User: The target is signal peptidase I from an Acidimicrobiia bacterium.

Target sequence: MSRLRLFLTAVSATVVGFLARYVARFEAVDASMAPTIRAGDYLVATRLTGSSSRSVPPSTLVVFPHPTEADMLLVKRVVAVAGDTVGIHGGRLSVNQTALAQPWAQGALAGKGDWKLGKGQMFVLSDNRTVDTADSRTFGPIDTRSGVWRVRFRYWPISRIGAIGD

Starting nanobody, numbered sequentially along the chain: QVQLQESGGGLVQAGGSLRLSCAASGSIDDIVGTGWYRQAPGKEREFVATIAGYDKTYYADSVKGRFTISRDNAKNTVYLQMNSLKPEDTAVYYCAVTKYDLVFFLRLKKYWGQGTQVTVSS

Folding the sequences together gives this model.
Amino acid sequence: MSRLRLFLTAVSATVVGFLARYVARFEAVDASMAPTIRAGDYLVATRLTGSSSRSVPPSTLVVFPHPTEADMLLVKRVVAVAGDTVGIHGGRLSVNQTALAQPWAQGALAGKGDWKLGKGQMFVLSDNRTVDTADSRTFGPIDTRSGVWRVRFRYWPISRIGAIGD
Amino acid sequence: QVQLQESGGGLVQAGGSLRLSCAASGSIDDIVGTGWYRQAPGKEREFVATIAGYDKTYYADSVKGRFTISRDNAKNTVYLQMNSLKPEDTAVYYCAVTKYDLVFFLRLKKYWGQGTQVTVSS
Repeated sequence: MSRLRLFLTAVSATVVGFLARYVARFEAVDASMAPTIRAGDYLVATRLTGSSSRSVPPSTLVVFPHPTEADMLLVKRVVAVAGDTVGIHGGRLSVNQTALAQPWAQGALAGKGDWKLGKGQMFVLSDNRTVDTADSRTFGPIDTRSGVWRVRFRYWPISRIGAIGD
Repeated sequence: QVQLQESGGGLVQAGGSLRLSCAASGSIDDIVGTGWYRQAPGKEREFVATIAGYDKTYYADSVKGRFTISRDNAKNTVYLQMNSLKPEDTAVYYCAVTKYDLVFFLRLKKYWGQGTQVTVSS
């Protein structure tokens, strides 16, 4: 009896510890991804474990640490990955010199620049362009070894439960 | 637990150079970035430099062009090369690592070294 209970407890603790390394929850706290993700949404994310950002589909939502505000997590949308070029000119976003449709975006795309993405890099943008938030236009591409997680679905509030990312 | 061992501080004349080292040991999985911060007497701790990902680096404006952060992954050690030092760089320099605290939520936790004094005399 006690030996079986100890065994089942140890197995359960091991399974929970393993899952906690790859699946996690978080709460969205700002409006940078509105209306896709609203402040107060509770989300599930999975760890990106590959060495290449090429395994991340375009338009994937990611959670990662702010590059210089070390205790802040950001949620953004991946618009380009390793090997891509990104251009922002005249309010237009191009990836590999082709205009990219952005049905998720709210507001005009400010800023300008050109970026070439290297190994493991991703270019990320806020969906909500009507608020002043940082993304790759400010801090450049991020990469998969920066502690990146993929957003999978919203589990709260109940009225908006479901998968996220078109 | 992460343990951080800092070294390389000391007294140097203005214009001189120092190299700080920060060796990490213990629970080093899930480290997302390593940085240097400094605190002068009577002032708040301020950001100096960080290195993360595939060696992406960021610097405070006050140190750009003079300081270089680098990483030796085989030794789990991060360096801060400080050149052209000024009296204004006098501070206690702290190494910090940022990790995920993955118990129930995605949360970031910062672990600090004990600090190393850098004194730049005029």

Reply: Every structure and binding outcome here is predicted rather than measured.

User: What does V32L+Y54K do? The binder's V32, in CDR1, touches target P65 and G147. Its Y54, in CDR2, meets target G120, D143 and R145.

Reply: This variant is predicted to bind more weakly. L32 only grazes its partners, K54 sits beside the like-charged target R145, and binder D30 loses its salt bridges to target R21 and R47. Either mutation could be responsible, and neither is kept.

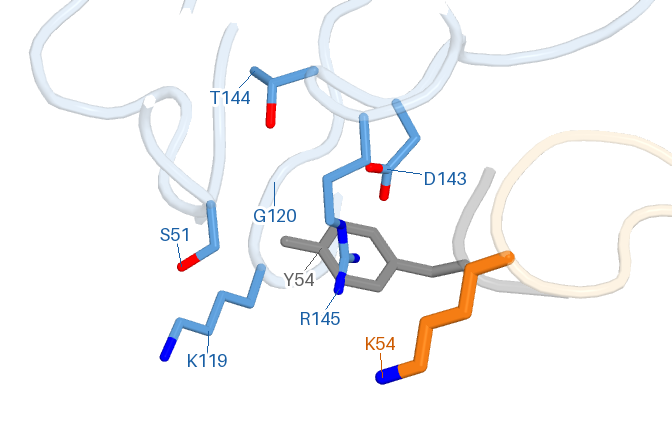
Y54K near target D143 and R145, with the old side chain gray, the new one orange and target residues blue. In every panel, a dashed line is a polar contact in that particular model; the discussion ignores those that don't recur across predictions.

User: What about Y100L+L106F in CDR3? Y100 lies against target P65, L73, G147 and W149. L106 touches target A24, F26, V63 and W149, and pairs backbones with R25.

Reply: Predicted affinity is far lower. No reliable binding pose emerges, so new contacts are unknown. Both positions border target W149, suggesting that this largely hydrophobic patch is sensitive to shape.

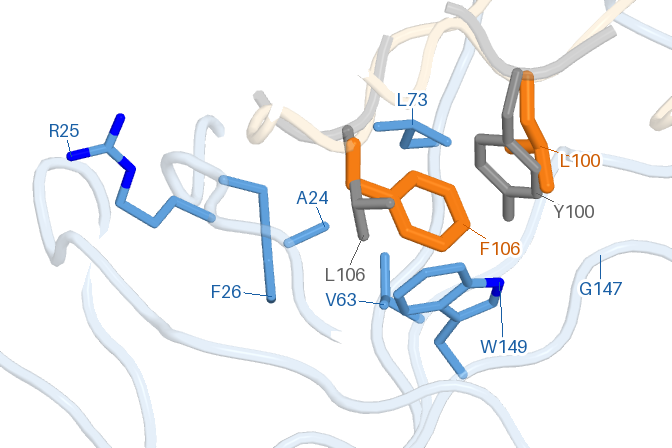
Y100L+L106F with target F26, L73 and W149.

User: And L106F+L108F? Alongside L106 on the target's strands, binder L108 contacts target P65, D71, M72 and L73.

Reply: It is a much poorer predicted binder, again without a convincing pose. The rings may be too bulky where leucines fit. L106F is common to both variants, but its own effect is not isolated.

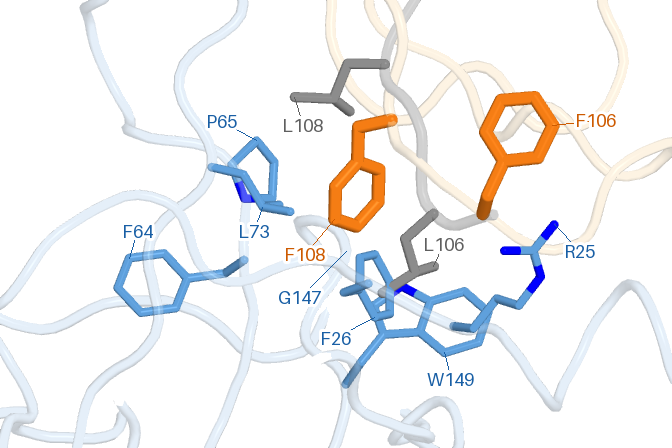
L106F+L108F with target F26, P65 and L73.

User: What happens with F104G? This CDR3 residue hydrogen-bonds through its backbone to target R25.

Reply: The variant is expected to be a stronger binder and becomes the working design. G104 hardly reaches R25, binder F105 gains contact with target E27, and binder L106 leaves target V63. These shifts don't clearly explain the gain.

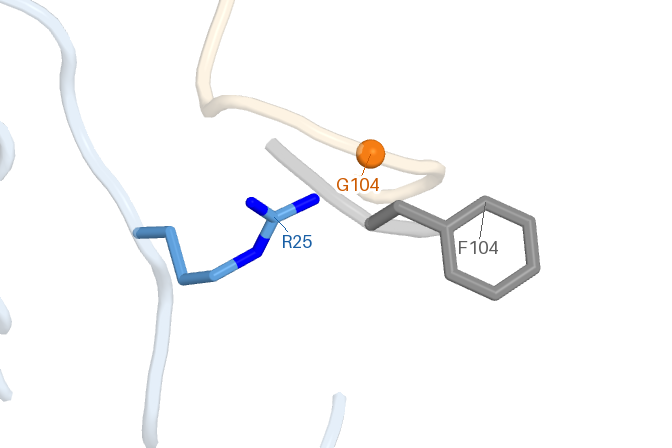
F104G beside target R25.

User: How does Y100S+L108S fare? Both original side chains rest on target P65 and L73.

Reply: It is predicted to bind far more weakly, and cannot be placed reliably on the target. Small, polar serines probably fail to cover that hydrophobic surface.

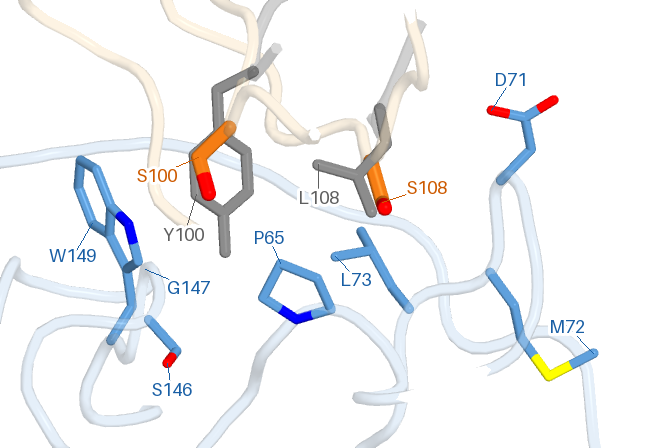
Y100S+L108S with target P65, L73 and W149.

User: What about L102F? In CDR3, L102 touches target R21 and W149.

Reply: Predicted affinity is about the same, so L102 stays. The ring also reaches A20 on a target helix, and binder Y100 gains a hydrogen bond to target W149, without evident benefit.

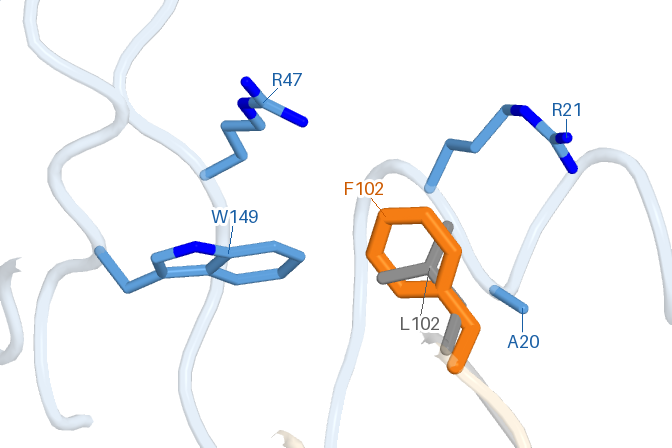
L102F with target A20, R21 and W149.

User: And T98K+K110A, at the ends of CDR3? T98 grazes target A70, while K110 contacts target A70 and D71.

Reply: This is a better predicted binder, and both mutations join the working design. K98 hydrogen-bonds to the backbone of target H66 and E69, and both new residues touch A70. Binder framework residue Y37 also bonds to the backbone of target T68. Lysine's long reach to backbone carbonyls may secure this loop, though K110A could contribute too.

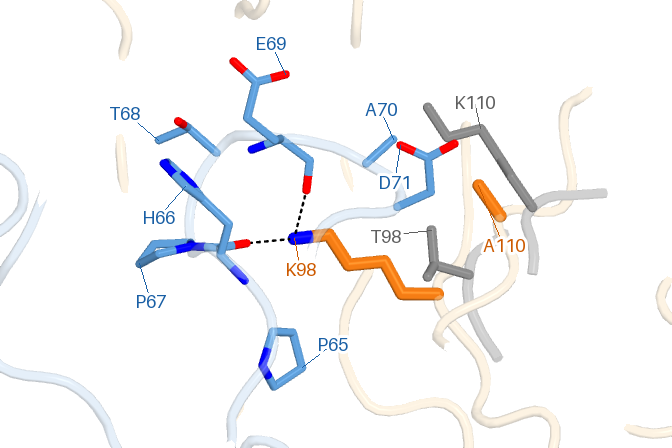
T98K+K110A along target H66, E69 and A70.

User: What does Y54G+K56D do in CDR2? Y54 now touches target S51, K119, G120, D143 and R145. K56 skims target Q121, P141 and D143.

Reply: Predicted binding is essentially unchanged, and neither is kept. G54 makes only faint contact, and D56 sits near the like-charged target D143. The tyrosine's broad contacts may be worth less than they appear.

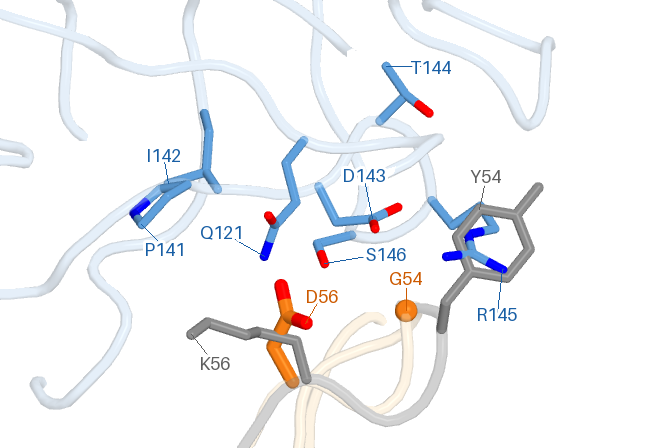
Y54G+K56D near target D143, R145 and S146.

User: What about Y100W? Y100 sits among target P65, L73 and W149, hydrogen-bonding to the backbone of G147.

Reply: Predicted affinity is lower, so tyrosine stays. Tryptophan keeps the same neighbors but loses the hydrogen bond. Its larger ring may fit this site less comfortably.

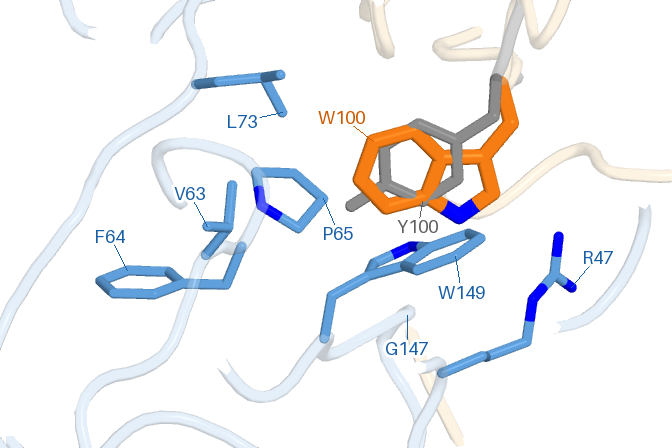
Y100W among target P65, L73, G147 and W149.

User: And Y100F+F105L? Y100 occupies that same site, while binder F105 covers target R25, F26, E27 and Y42.

Reply: The variant is predicted to bind about as tightly, and the working design stands. F100 loses the bond to target G147 but adds contact with R47, while L105 gives up target E27. The tyrosine hydroxyl appears dispensable.

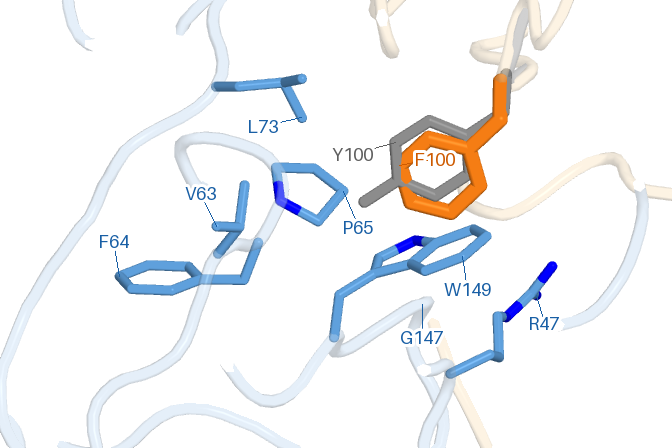
Y100F among target R47, P65 and W149.

User: How about G53E+Y100R? In CDR2, G53's backbone hydrogen-bonds to target S146, and Y100's ring lies against target P65 and W149.

Reply: This is expected to be a much weaker binder, with no dependable pose. Burying arginine's charge in a hydrophobic site is a plausible cause, although glutamate may also hurt.

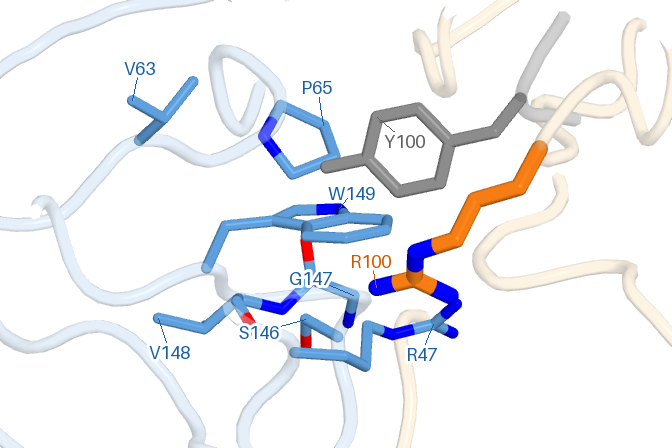
Y100R overlaid on the working design's pose, near target R47, P65 and W149.

User: What happens with G104L+L108K? G104 is scarcely in contact with target R25, and L108 rests on target P65, D71 and L73.

Reply: Predicted affinity is much lower. L104 makes a backbone hydrogen bond to target R25, and K108 bonds to the backbone of target E69 and A70. However, binder G53, Y54 and K98 each lose a hydrogen bond. Placing a charge against target P65 and L73 may cost more than the new bonds repay, though the mutations aren't separated.

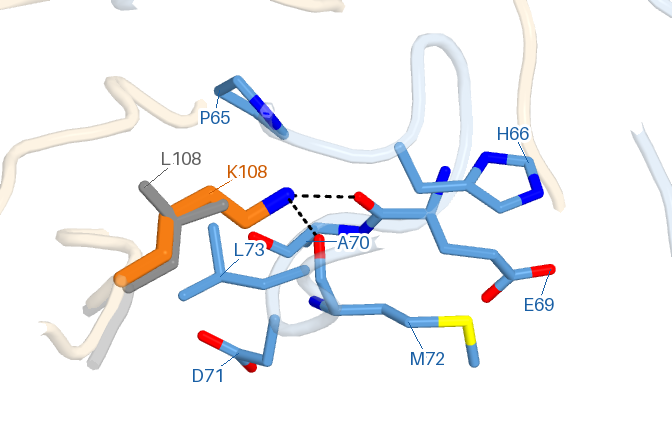
L108K with target P65, E69, A70 and L73.

User: And G53S+L102W? G53 bonds to target S146, and L102 meets target R21 and W149.

Reply: It is a comparable predicted binder, so neither is adopted. S53 bonds to the backbone of target R145 instead, and W102 keeps leucine's partners. Position 102 seems to have room for different hydrophobic side chains.

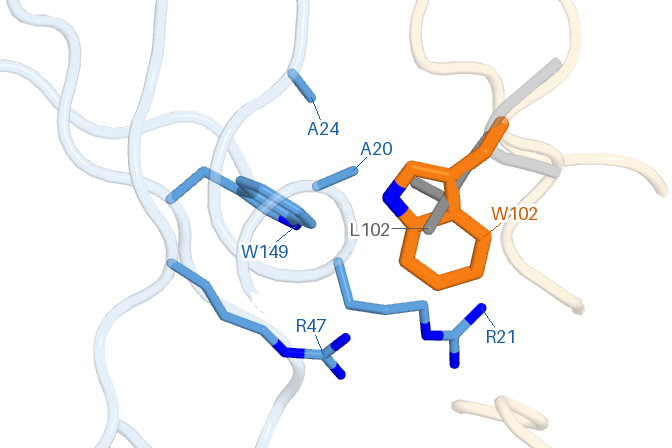
L102W beside target R21 and W149.

User: What about Y54S+Y100F? Y54 hydrogen-bonds with target S51 and D143, and Y100 with target G147.

Reply: This variant is predicted to bind more tightly and becomes the working design. S54 touches target D143 and R145 and bonds to S146 through both backbone and side chain. F100 keeps the ring's packing and adds target R47. Serine may suit that loop while phenylalanine preserves the hydrophobic fit, but neither can take sole credit.

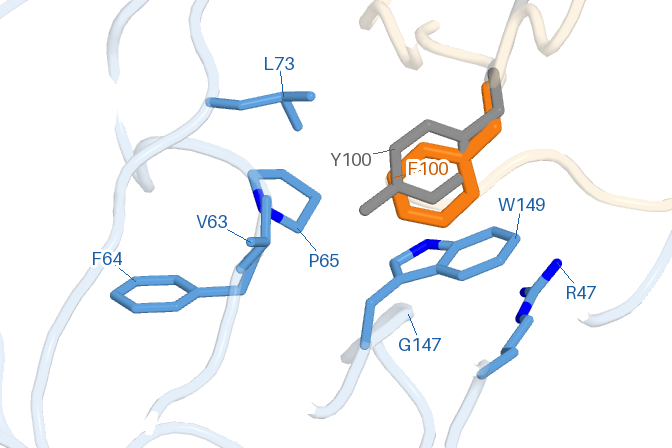
Y100F with target R47, L73 and W149.

User: What does G104Y do? G104 still only brushes target R25.

Reply: Predicted affinity hardly moves, so glycine stays. Y104 restores the backbone bond to R25, while binder L106 loses target A24. The ring finds no partner, which may explain the indifference.

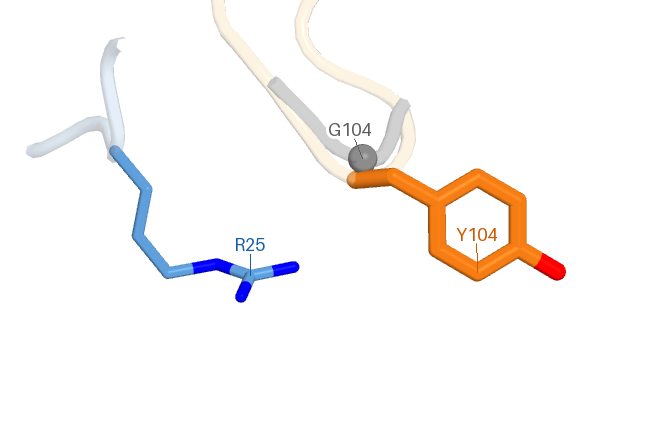
G104Y beside target R25.

User: And S54R? S54 bonds to target S146 and touches D143 and R145.

Reply: It is expected to bind about equally well, and serine is retained. R54 trades the S146 bonds for one to the backbone of target S51 and contact with K119, while approaching positively charged R145. Gains and losses may cancel.

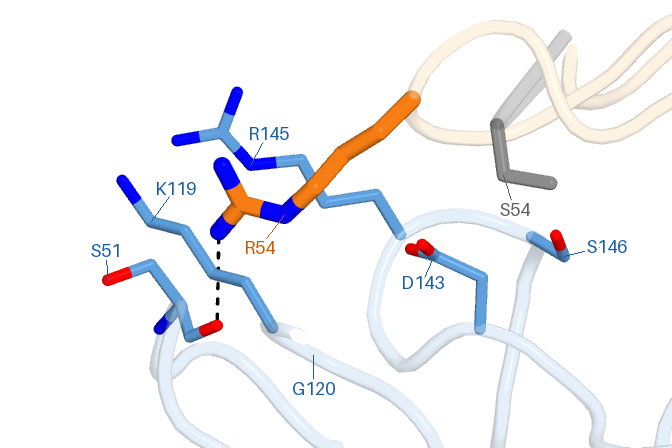
S54R near target S51, K119 and R145.

User: How does G53R+F105G fare? G53 bonds to target S146, and F105 spans target R25, F26, E27 and Y42.

Reply: Predicted affinity is similar, leaving the working design unchanged. R53 touches target R145 near the like-charged R47. G105 loses nearly all the ring's contacts, while binder G104 bonds to target R25 and binder L106 regains target V63. The ring may be dispensable, or these shifts may compensate.

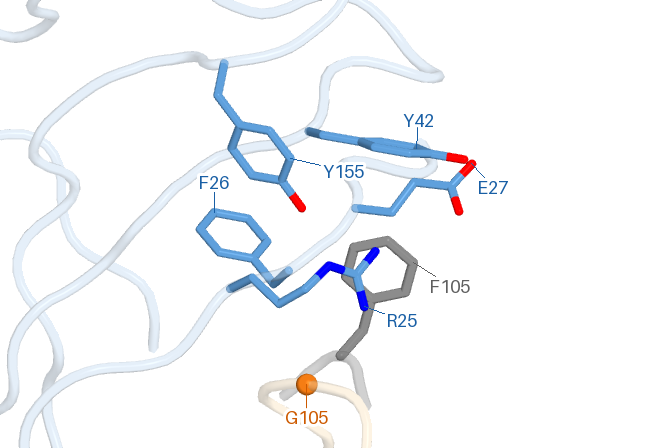
F105G with target R25, F26, E27 and Y42.

User: Which design is best overall, and what does this target want?

Reply: The best carries Y54S+T98K+Y100F+F104G+K110A. It has a confidently modelled interface and is predicted to bind far more tightly than the starting nanobody.

Final sequence: QVQLQESGGGLVQAGGSLRLSCAASGSIDDIVGTGWYRQAPGKEREFVATIAGSDKTYYADSVKGRFTISRDNAKNTVYLQMNSLKPEDTAVYYCAVKKFDLVGFLRLKAYWGQGTQVTVSS

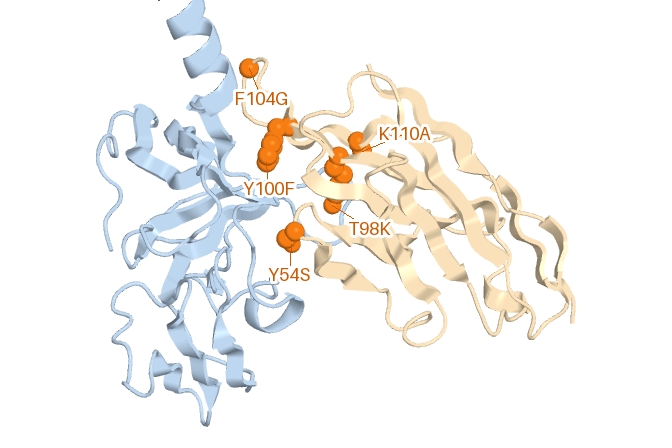
The final complex, with the target pale blue, the binder pale orange and side chains that differ from the start as orange spheres.

The predictions favor a hydrophobic CDR3 core over target P65, L73 and W149: phenylalanine or tyrosine at binder position 100, and leucines at 106 and 108, with the backbone of 106 paired to target R25. Around it, they favor binder K98 with A110 at the target's H66 to A70 loop, and binder S54, introduced with F100, beside target S146. Glycine is preferred to phenylalanine at binder position 104, though tyrosine does about as well as glycine. Positions 102 and 105 appear tolerant.

They argue against tryptophan at 100 and, on evidence from paired mutations only, against leucine, serine or arginine at 100, phenylalanine at 106 or 108, serine or lysine at 108, and V32L+Y54K.